Biochemist: The target is a TIGR02453 family protein from Eubacteriales: MSFNGFSGEALKFLFENRMNNSKEWYDSHKPDYKKYVYVPFVELIKELTPAMLEIDQQIITIPSKLISRVRRDTRFTKDKTLYRDNAWIVFLRDKSIMSTSPSFWFGITQKGSSYGVGFYGVETSSMANMREMIIKRHPLFMDALACYESQNKFVIGGDMYKRSKFPDQPENLKLWLDRKNIYFESVQEGFNLAFSKELPDVLRQDFLRLKPIYDFLSMLAAYGG

The starting design is a 63-residue minibinder: MSSWDRLLIIIANFLQSVKDSSDDDDLSEDDILEILTKILEKKGFSPSEIQFAKRYARYYYLN

How does it sit on the target?

Structural biologist: The prediction finds no reliable placement for it, so there are no starting contacts to trust. All the structures and outcomes here are computed, and none has been confirmed by experiment.

Biochemist: Call the best design so far the template. Is the W4D+Y56V variant better, worse or the same for binding?

Structural biologist: Worse, by prediction. The binder loses two aromatic side chains, Trp4 in helix 1 and Tyr56 in helix 3. Neither design docks convincingly, and I can't separate the two effects.

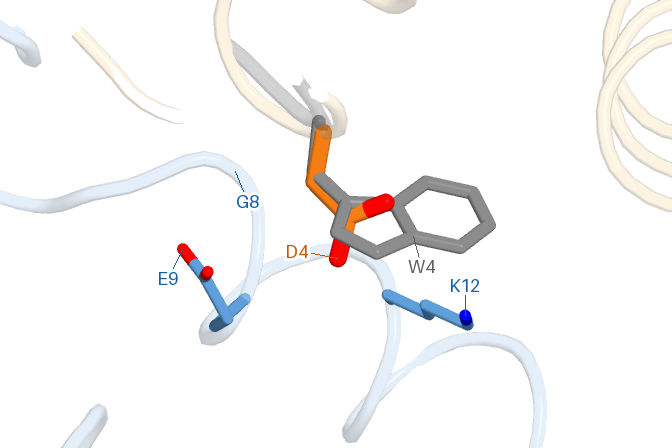
W4D is shown with target Gly8, Glu9 and Lys12, the old side chain in gray, the new in orange and the target's residues in blue. In every panel, a dashed line is a polar contact in that particular model; the text follows the consensus of the predictions, so the two can differ.

Biochemist: Would W4E alone tighten or loosen the grip?

Structural biologist: Neither, the model suggests. An acid replaces the large indole ring, but the binder's placement stays uncertain, and the mutation is not kept.

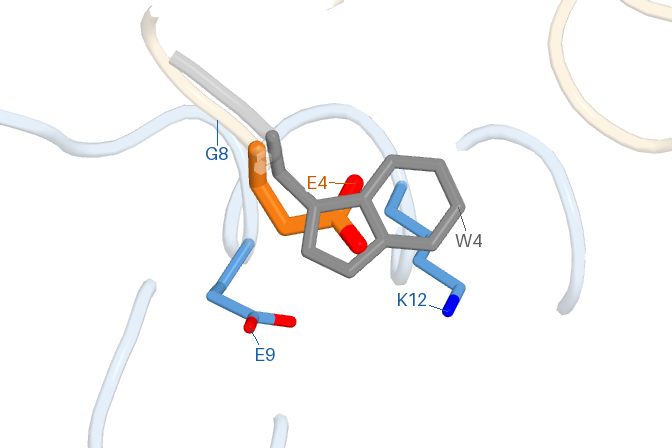
W4E is shown with target Gly8, Glu9 and Lys12.

Biochemist: Would D5V outcompete the template?

Structural biologist: No, it is predicted to lose. Valine replaces the charged Asp5 in binder helix 1 with a branched hydrocarbon, and there are no dependable contacts to explain the drop.

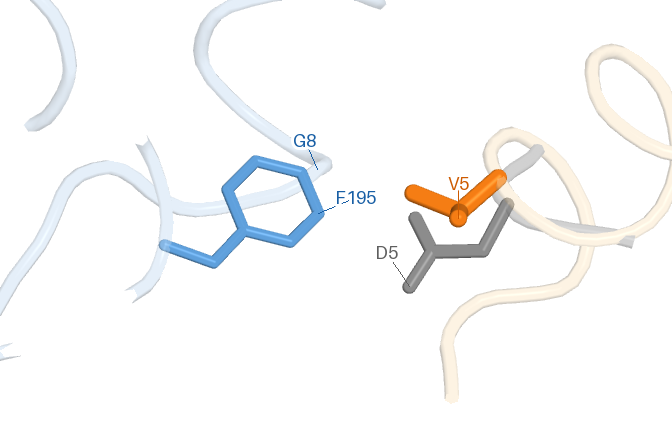
D5V appears with target Gly8 and Phe195, the old binder laid onto the new pose.

Biochemist: Should I prioritize Y60F when choosing binders to make?

Structural biologist: No, predicted binding falls. Tyr60, in binder helix 3, loses only its hydroxyl. That suggests the group is useful, though neither structure is certain enough to show how.

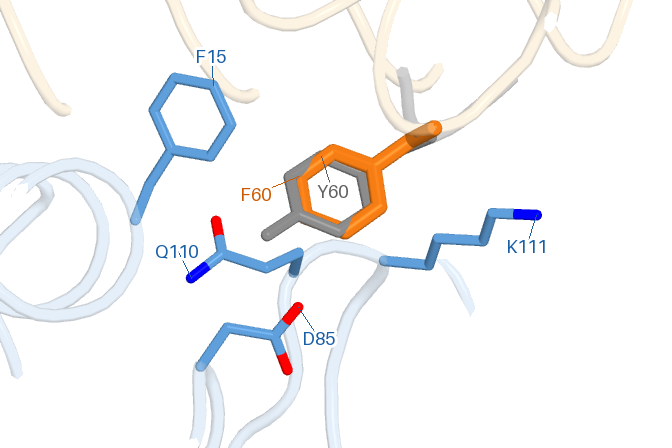
Y60F is shown with target Phe15, Asp85, Gln110 and Lys111.

Biochemist: Is D5F+Y60H likely to hurt the interaction?

Structural biologist: Yes, it is expected to. Binder helix 1 gains a bulky hydrophobic ring, while helix 3 trades its tyrosine for a smaller, more polar ring. The docking remains unresolved, and either mutation could be responsible.

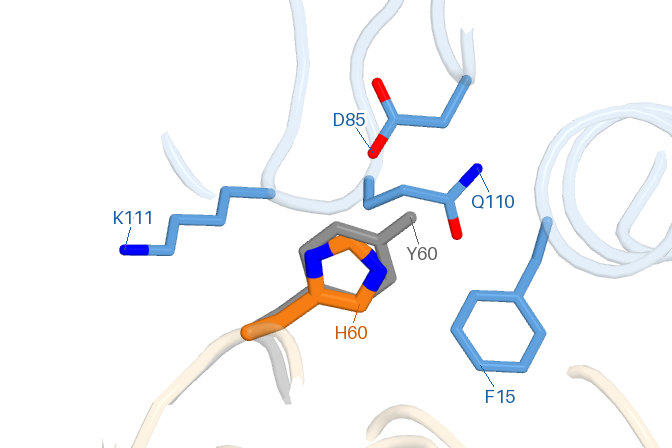
Y60H is shown with target Phe15, Asp85, Gln110 and Lys111.

Biochemist: How does D5L+I9V compare with the template?

Structural biologist: It is computed to be worse. These positions lie about a turn apart in binder helix 1; one becomes hydrophobic and the other loses a carbon. No clear binding mode emerges to say which matters.

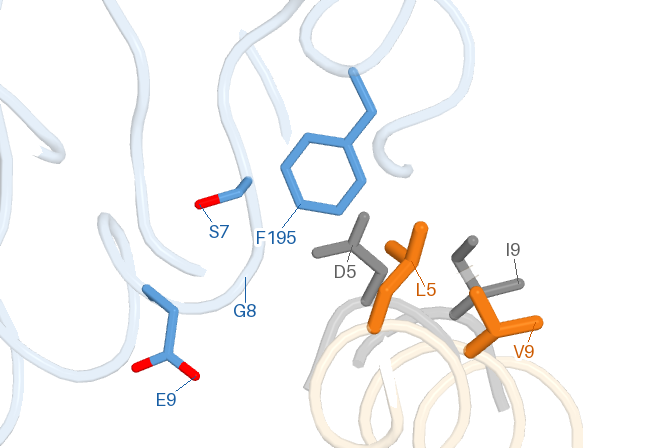
D5L+I9V appears with target Ser7, Gly8, Glu9 and Phe195.

Biochemist: Would D5K+Y60F tighten or loosen the hold?

Structural biologist: Loosen it, in the prediction, again without a settled pose. The charge at binder position 5 is reversed, but Y60F is unfavorable alone, so I can't single out the lysine.

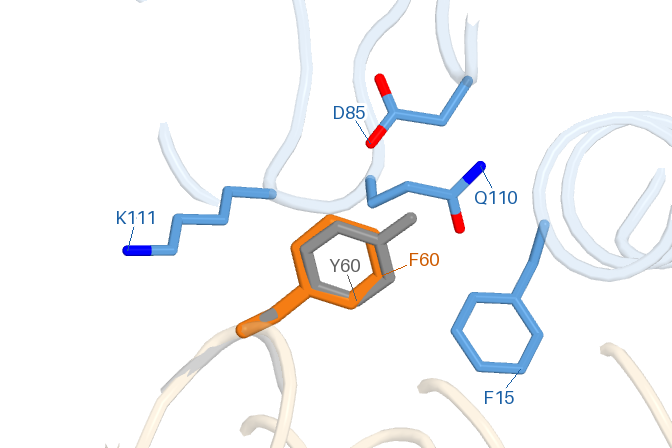
Y60F appears with target Phe15, Asp85, Gln110 and Lys111.

Biochemist: Could L8S+R55A outcompete the template?

Structural biologist: No, the model has it losing. The binder gives up hydrophobic Leu8 in helix 1 and positively charged Arg55 in helix 3. With the placement still doubtful, the cause is open.

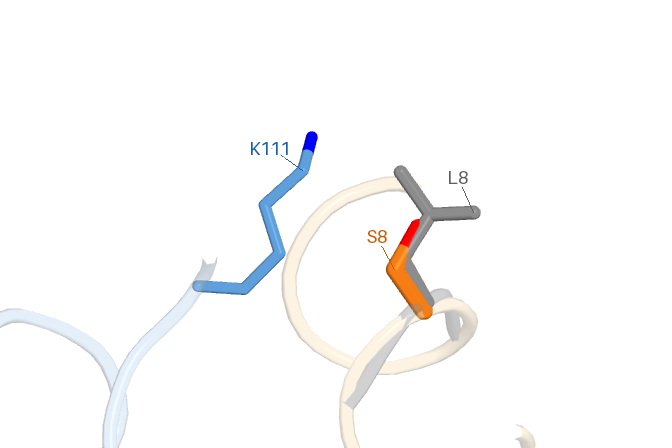
L8S is shown with target Lys111, the old binder laid onto the new pose.

Biochemist: Does S22D deserve priority?

Structural biologist: Not particularly; predicted binding is about unchanged. It adds a negative charge to a binder loop and leaves the docking as ambiguous as before.

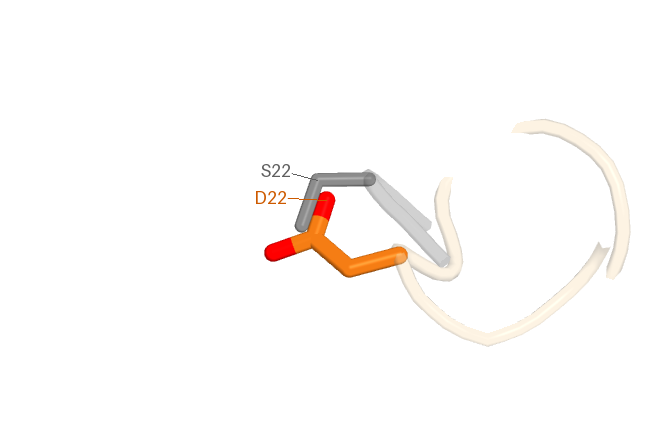
S22D is shown with no target residue close enough to draw.

Biochemist: Is L8A likely to hurt?

Structural biologist: No, the modelled interaction stays about the same. Trimming binder Leu8 to a methyl group costs little in a design that has no definite seat on the target.

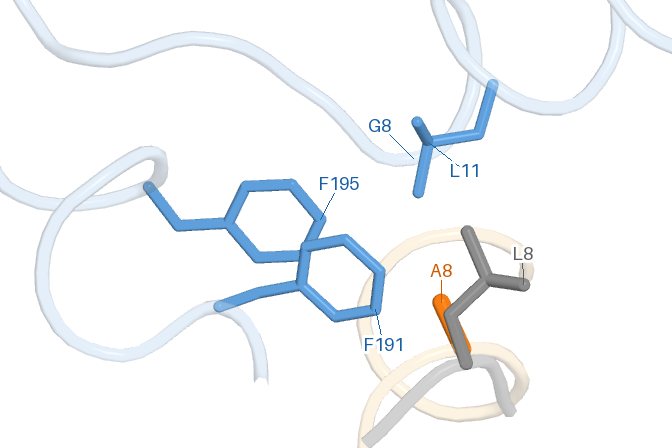
L8A is shown with target Gly8, Leu11, Phe191 and Phe195.

Biochemist: Is W4K better, worse or the same?

Structural biologist: Worse, as computed. A flexible, positive side chain replaces binder Trp4. No trustworthy contacts explain why lysine costs something here when glutamate does not.

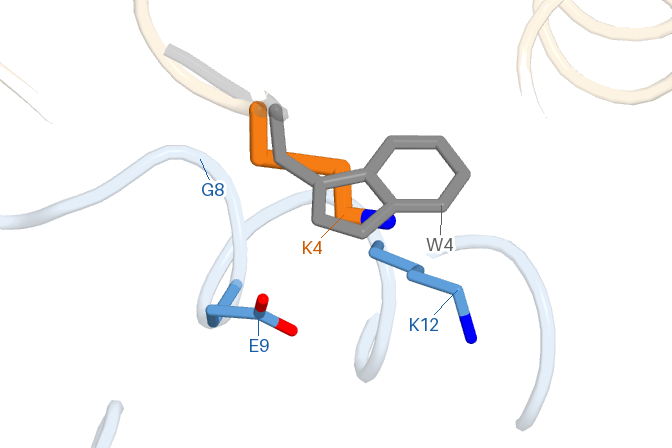
W4K is shown with target Gly8, Glu9 and Lys12.

Biochemist: Would Q16K+Y56L tighten or loosen the grip?

Structural biologist: Likely neither, going by the prediction. Binder helix 1 gains a charge and helix 3 swaps an aromatic side chain for an aliphatic one, without settling the pose. The starting design is still the template.

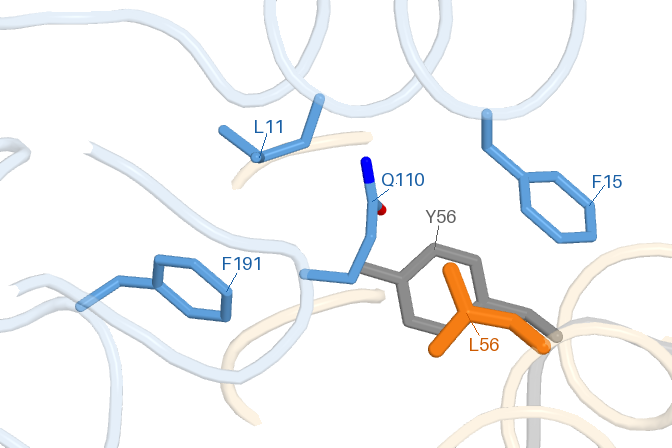
Y56L is shown with target Leu11, Phe15, Gln110 and Phe191.

Biochemist: Would D5T outcompete it?

Structural biologist: Yes, by a large predicted margin, and it becomes the template. The binder now adopts a well-defined pose, with its Thr5 hydrogen bonding to the backbone of target Gly8 and resting against target Phe195.

Threonine offers a hydroxyl and a methyl on one short side chain, which plausibly suits a spot where polar backbone lies beside an aromatic ring. Valine has nearly the same shape but cannot make that side-chain hydrogen bond, while aspartate would bring a charge next to the ring. Leucine, phenylalanine and lysine are all larger and lack the hydroxyl, though they appear only alongside other mutations.

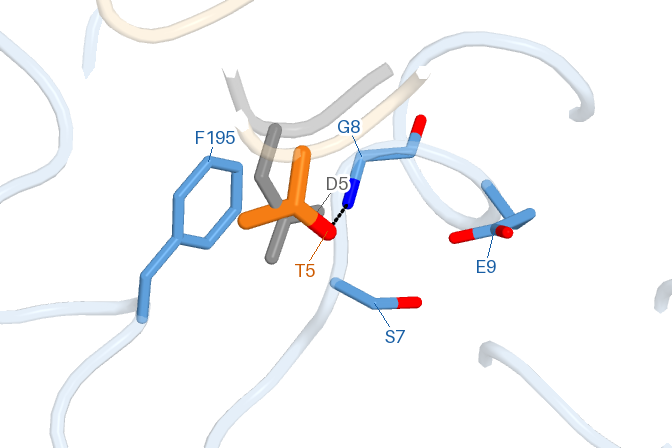
D5T is shown with target Ser7, Gly8, Glu9 and Phe195.

Biochemist: On that template, should I prioritize L8F+Y59F?

Structural biologist: Yes, predicted binding rises greatly, and both mutations join D5T in the template. In helix 1, binder Leu8 already touches target Gly8, Leu11, Phe191 and Phe195. Phe8 keeps those partners and also reaches target Lys12, so the broader ring may fill this largely hydrophobic patch more completely.

In helix 3, binder Phe59 lies against target Phe15 and Met19 just as the tyrosine does, and those nonpolar neighbors may have little use for a hydroxyl. Elsewhere, binder Phe52 gains contact with target Glu16, while binder Arg55 leaves target Phe15. Because the mutations arrive together, neither can take the credit alone.

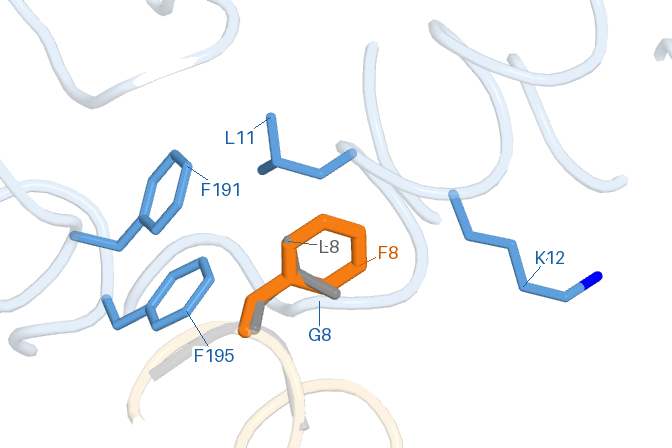
L8F is shown with target Gly8, Leu11, Lys12, Phe191 and Phe195.

Biochemist: Is W4E+S22P likely to hurt the interaction?

Structural biologist: Yes, severely in the prediction, so the template stands. Binder Trp4 lies across target Gly8, Glu9 and Lys12. Glu4 still touches the first two and forms a salt bridge with the lysine, but offers much less surface. Binder Arg55 returns to target Phe15 and pairs with target Glu16, which loses its contact with binder Phe52.

Binder loop position 22 has no lasting contact with the target as serine or proline, although proline could still affect the fold.

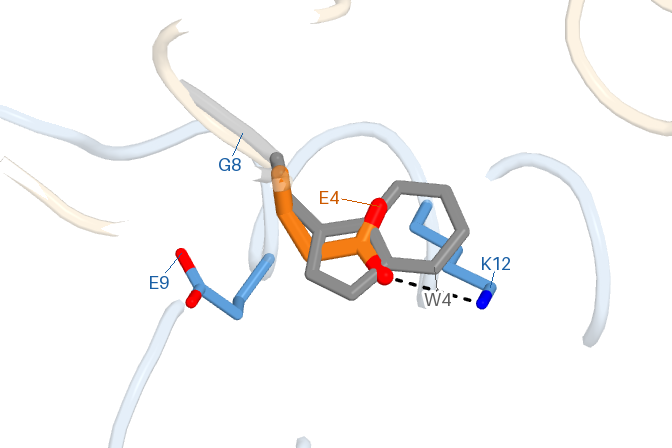
W4E appears with target Gly8, Glu9 and Lys12.

Biochemist: And is W4E by itself better, worse or the same on this template?

Structural biologist: Far worse, as modelled, so it is dropped, and the loss doesn't require the proline. Binder Glu4 touches the same target residues as the tryptophan and adds the salt bridge to target Lys12, while binder Arg55 and Phe52 shift in the same way.

My inference is that the new charge pairs cannot replace the indole's broad packing, and the acid may also sit poorly beside target Glu9. The same mutation is neutral in the starting design, perhaps because there is no settled interface there to disrupt.

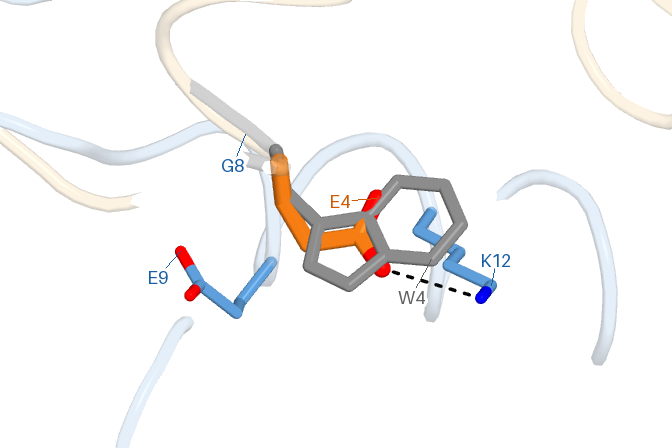
W4E is drawn with target Gly8, Glu9 and Lys12.

Biochemist: Would K19R tighten or loosen the grip?

Structural biologist: Neither is expected, and it is not carried forward. Lys19, in binder helix 1, only grazes target Glu189, whereas arginine forms a salt bridge with it. Binder Arg55 also picks up target Phe15. The added contacts bring no clear gain, possibly because pairing charges barely repays the cost of taking them from water.

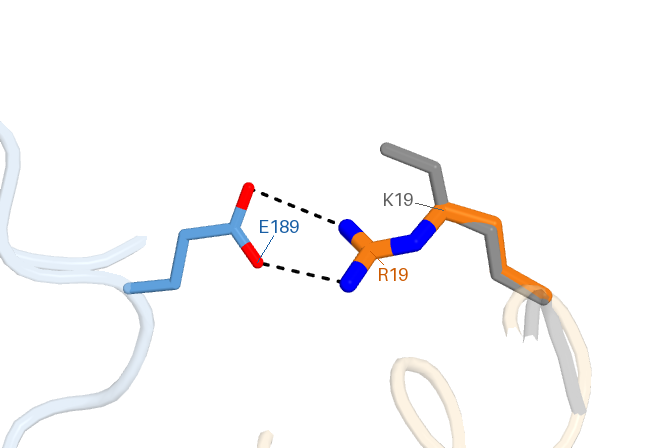
K19R is shown with target Glu189.

Biochemist: Which design comes out best overall?

Structural biologist: The D5T+L8F+Y59F variant, which has a confidently modelled interface and is predicted to bind far better than the start: MSSWTRLFIIIANFLQSVKDSSDDDDLSEDDILEILTKILEKKGFSPSEIQFAKRYARFYYLN

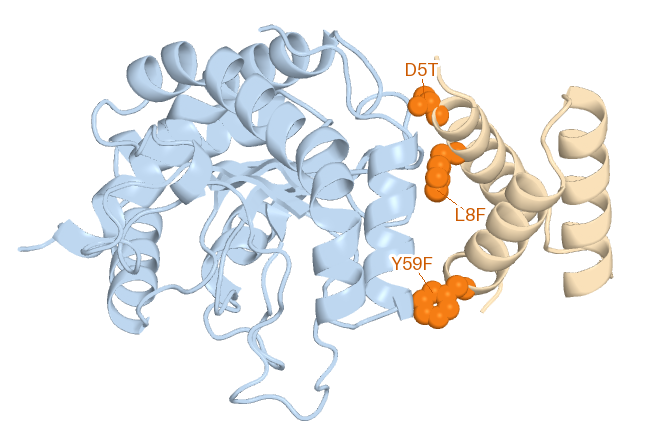
The final complex shows the target in pale blue and the binder in pale orange, with side chains that differ from the start as orange spheres.

Biochemist: So what does this target want from a binder?

Structural biologist: The predictions favor aromatic packing from two helices, supported by well-placed hydrogen bonds. On binder helix 1, the clearest preferences are a small, hydroxyl-bearing Thr5 beside target Gly8 and Phe195, and a broad Trp4 across target Gly8, Glu9 and Lys12. Binder Phe8 covers target Leu11, Phe191 and Phe195, and is favored as a pair with binder Phe59, which meets target Phe15 and Met19.

On helix 3, binder Phe52, Tyr56 and Tyr60 also gather around target Phe15. Binder Tyr56 hydrogen bonds to the backbone of target Gln110, and binder Tyr60 to target Asp85, which may explain the preference for tyrosine over phenylalanine at position 60.

The predictions argue against a charged or purely hydrophobic side chain at binder position 5, against removing the hydroxyl of binder Tyr60, and against trading binder Trp4 for a charged residue, even one that gains a salt bridge.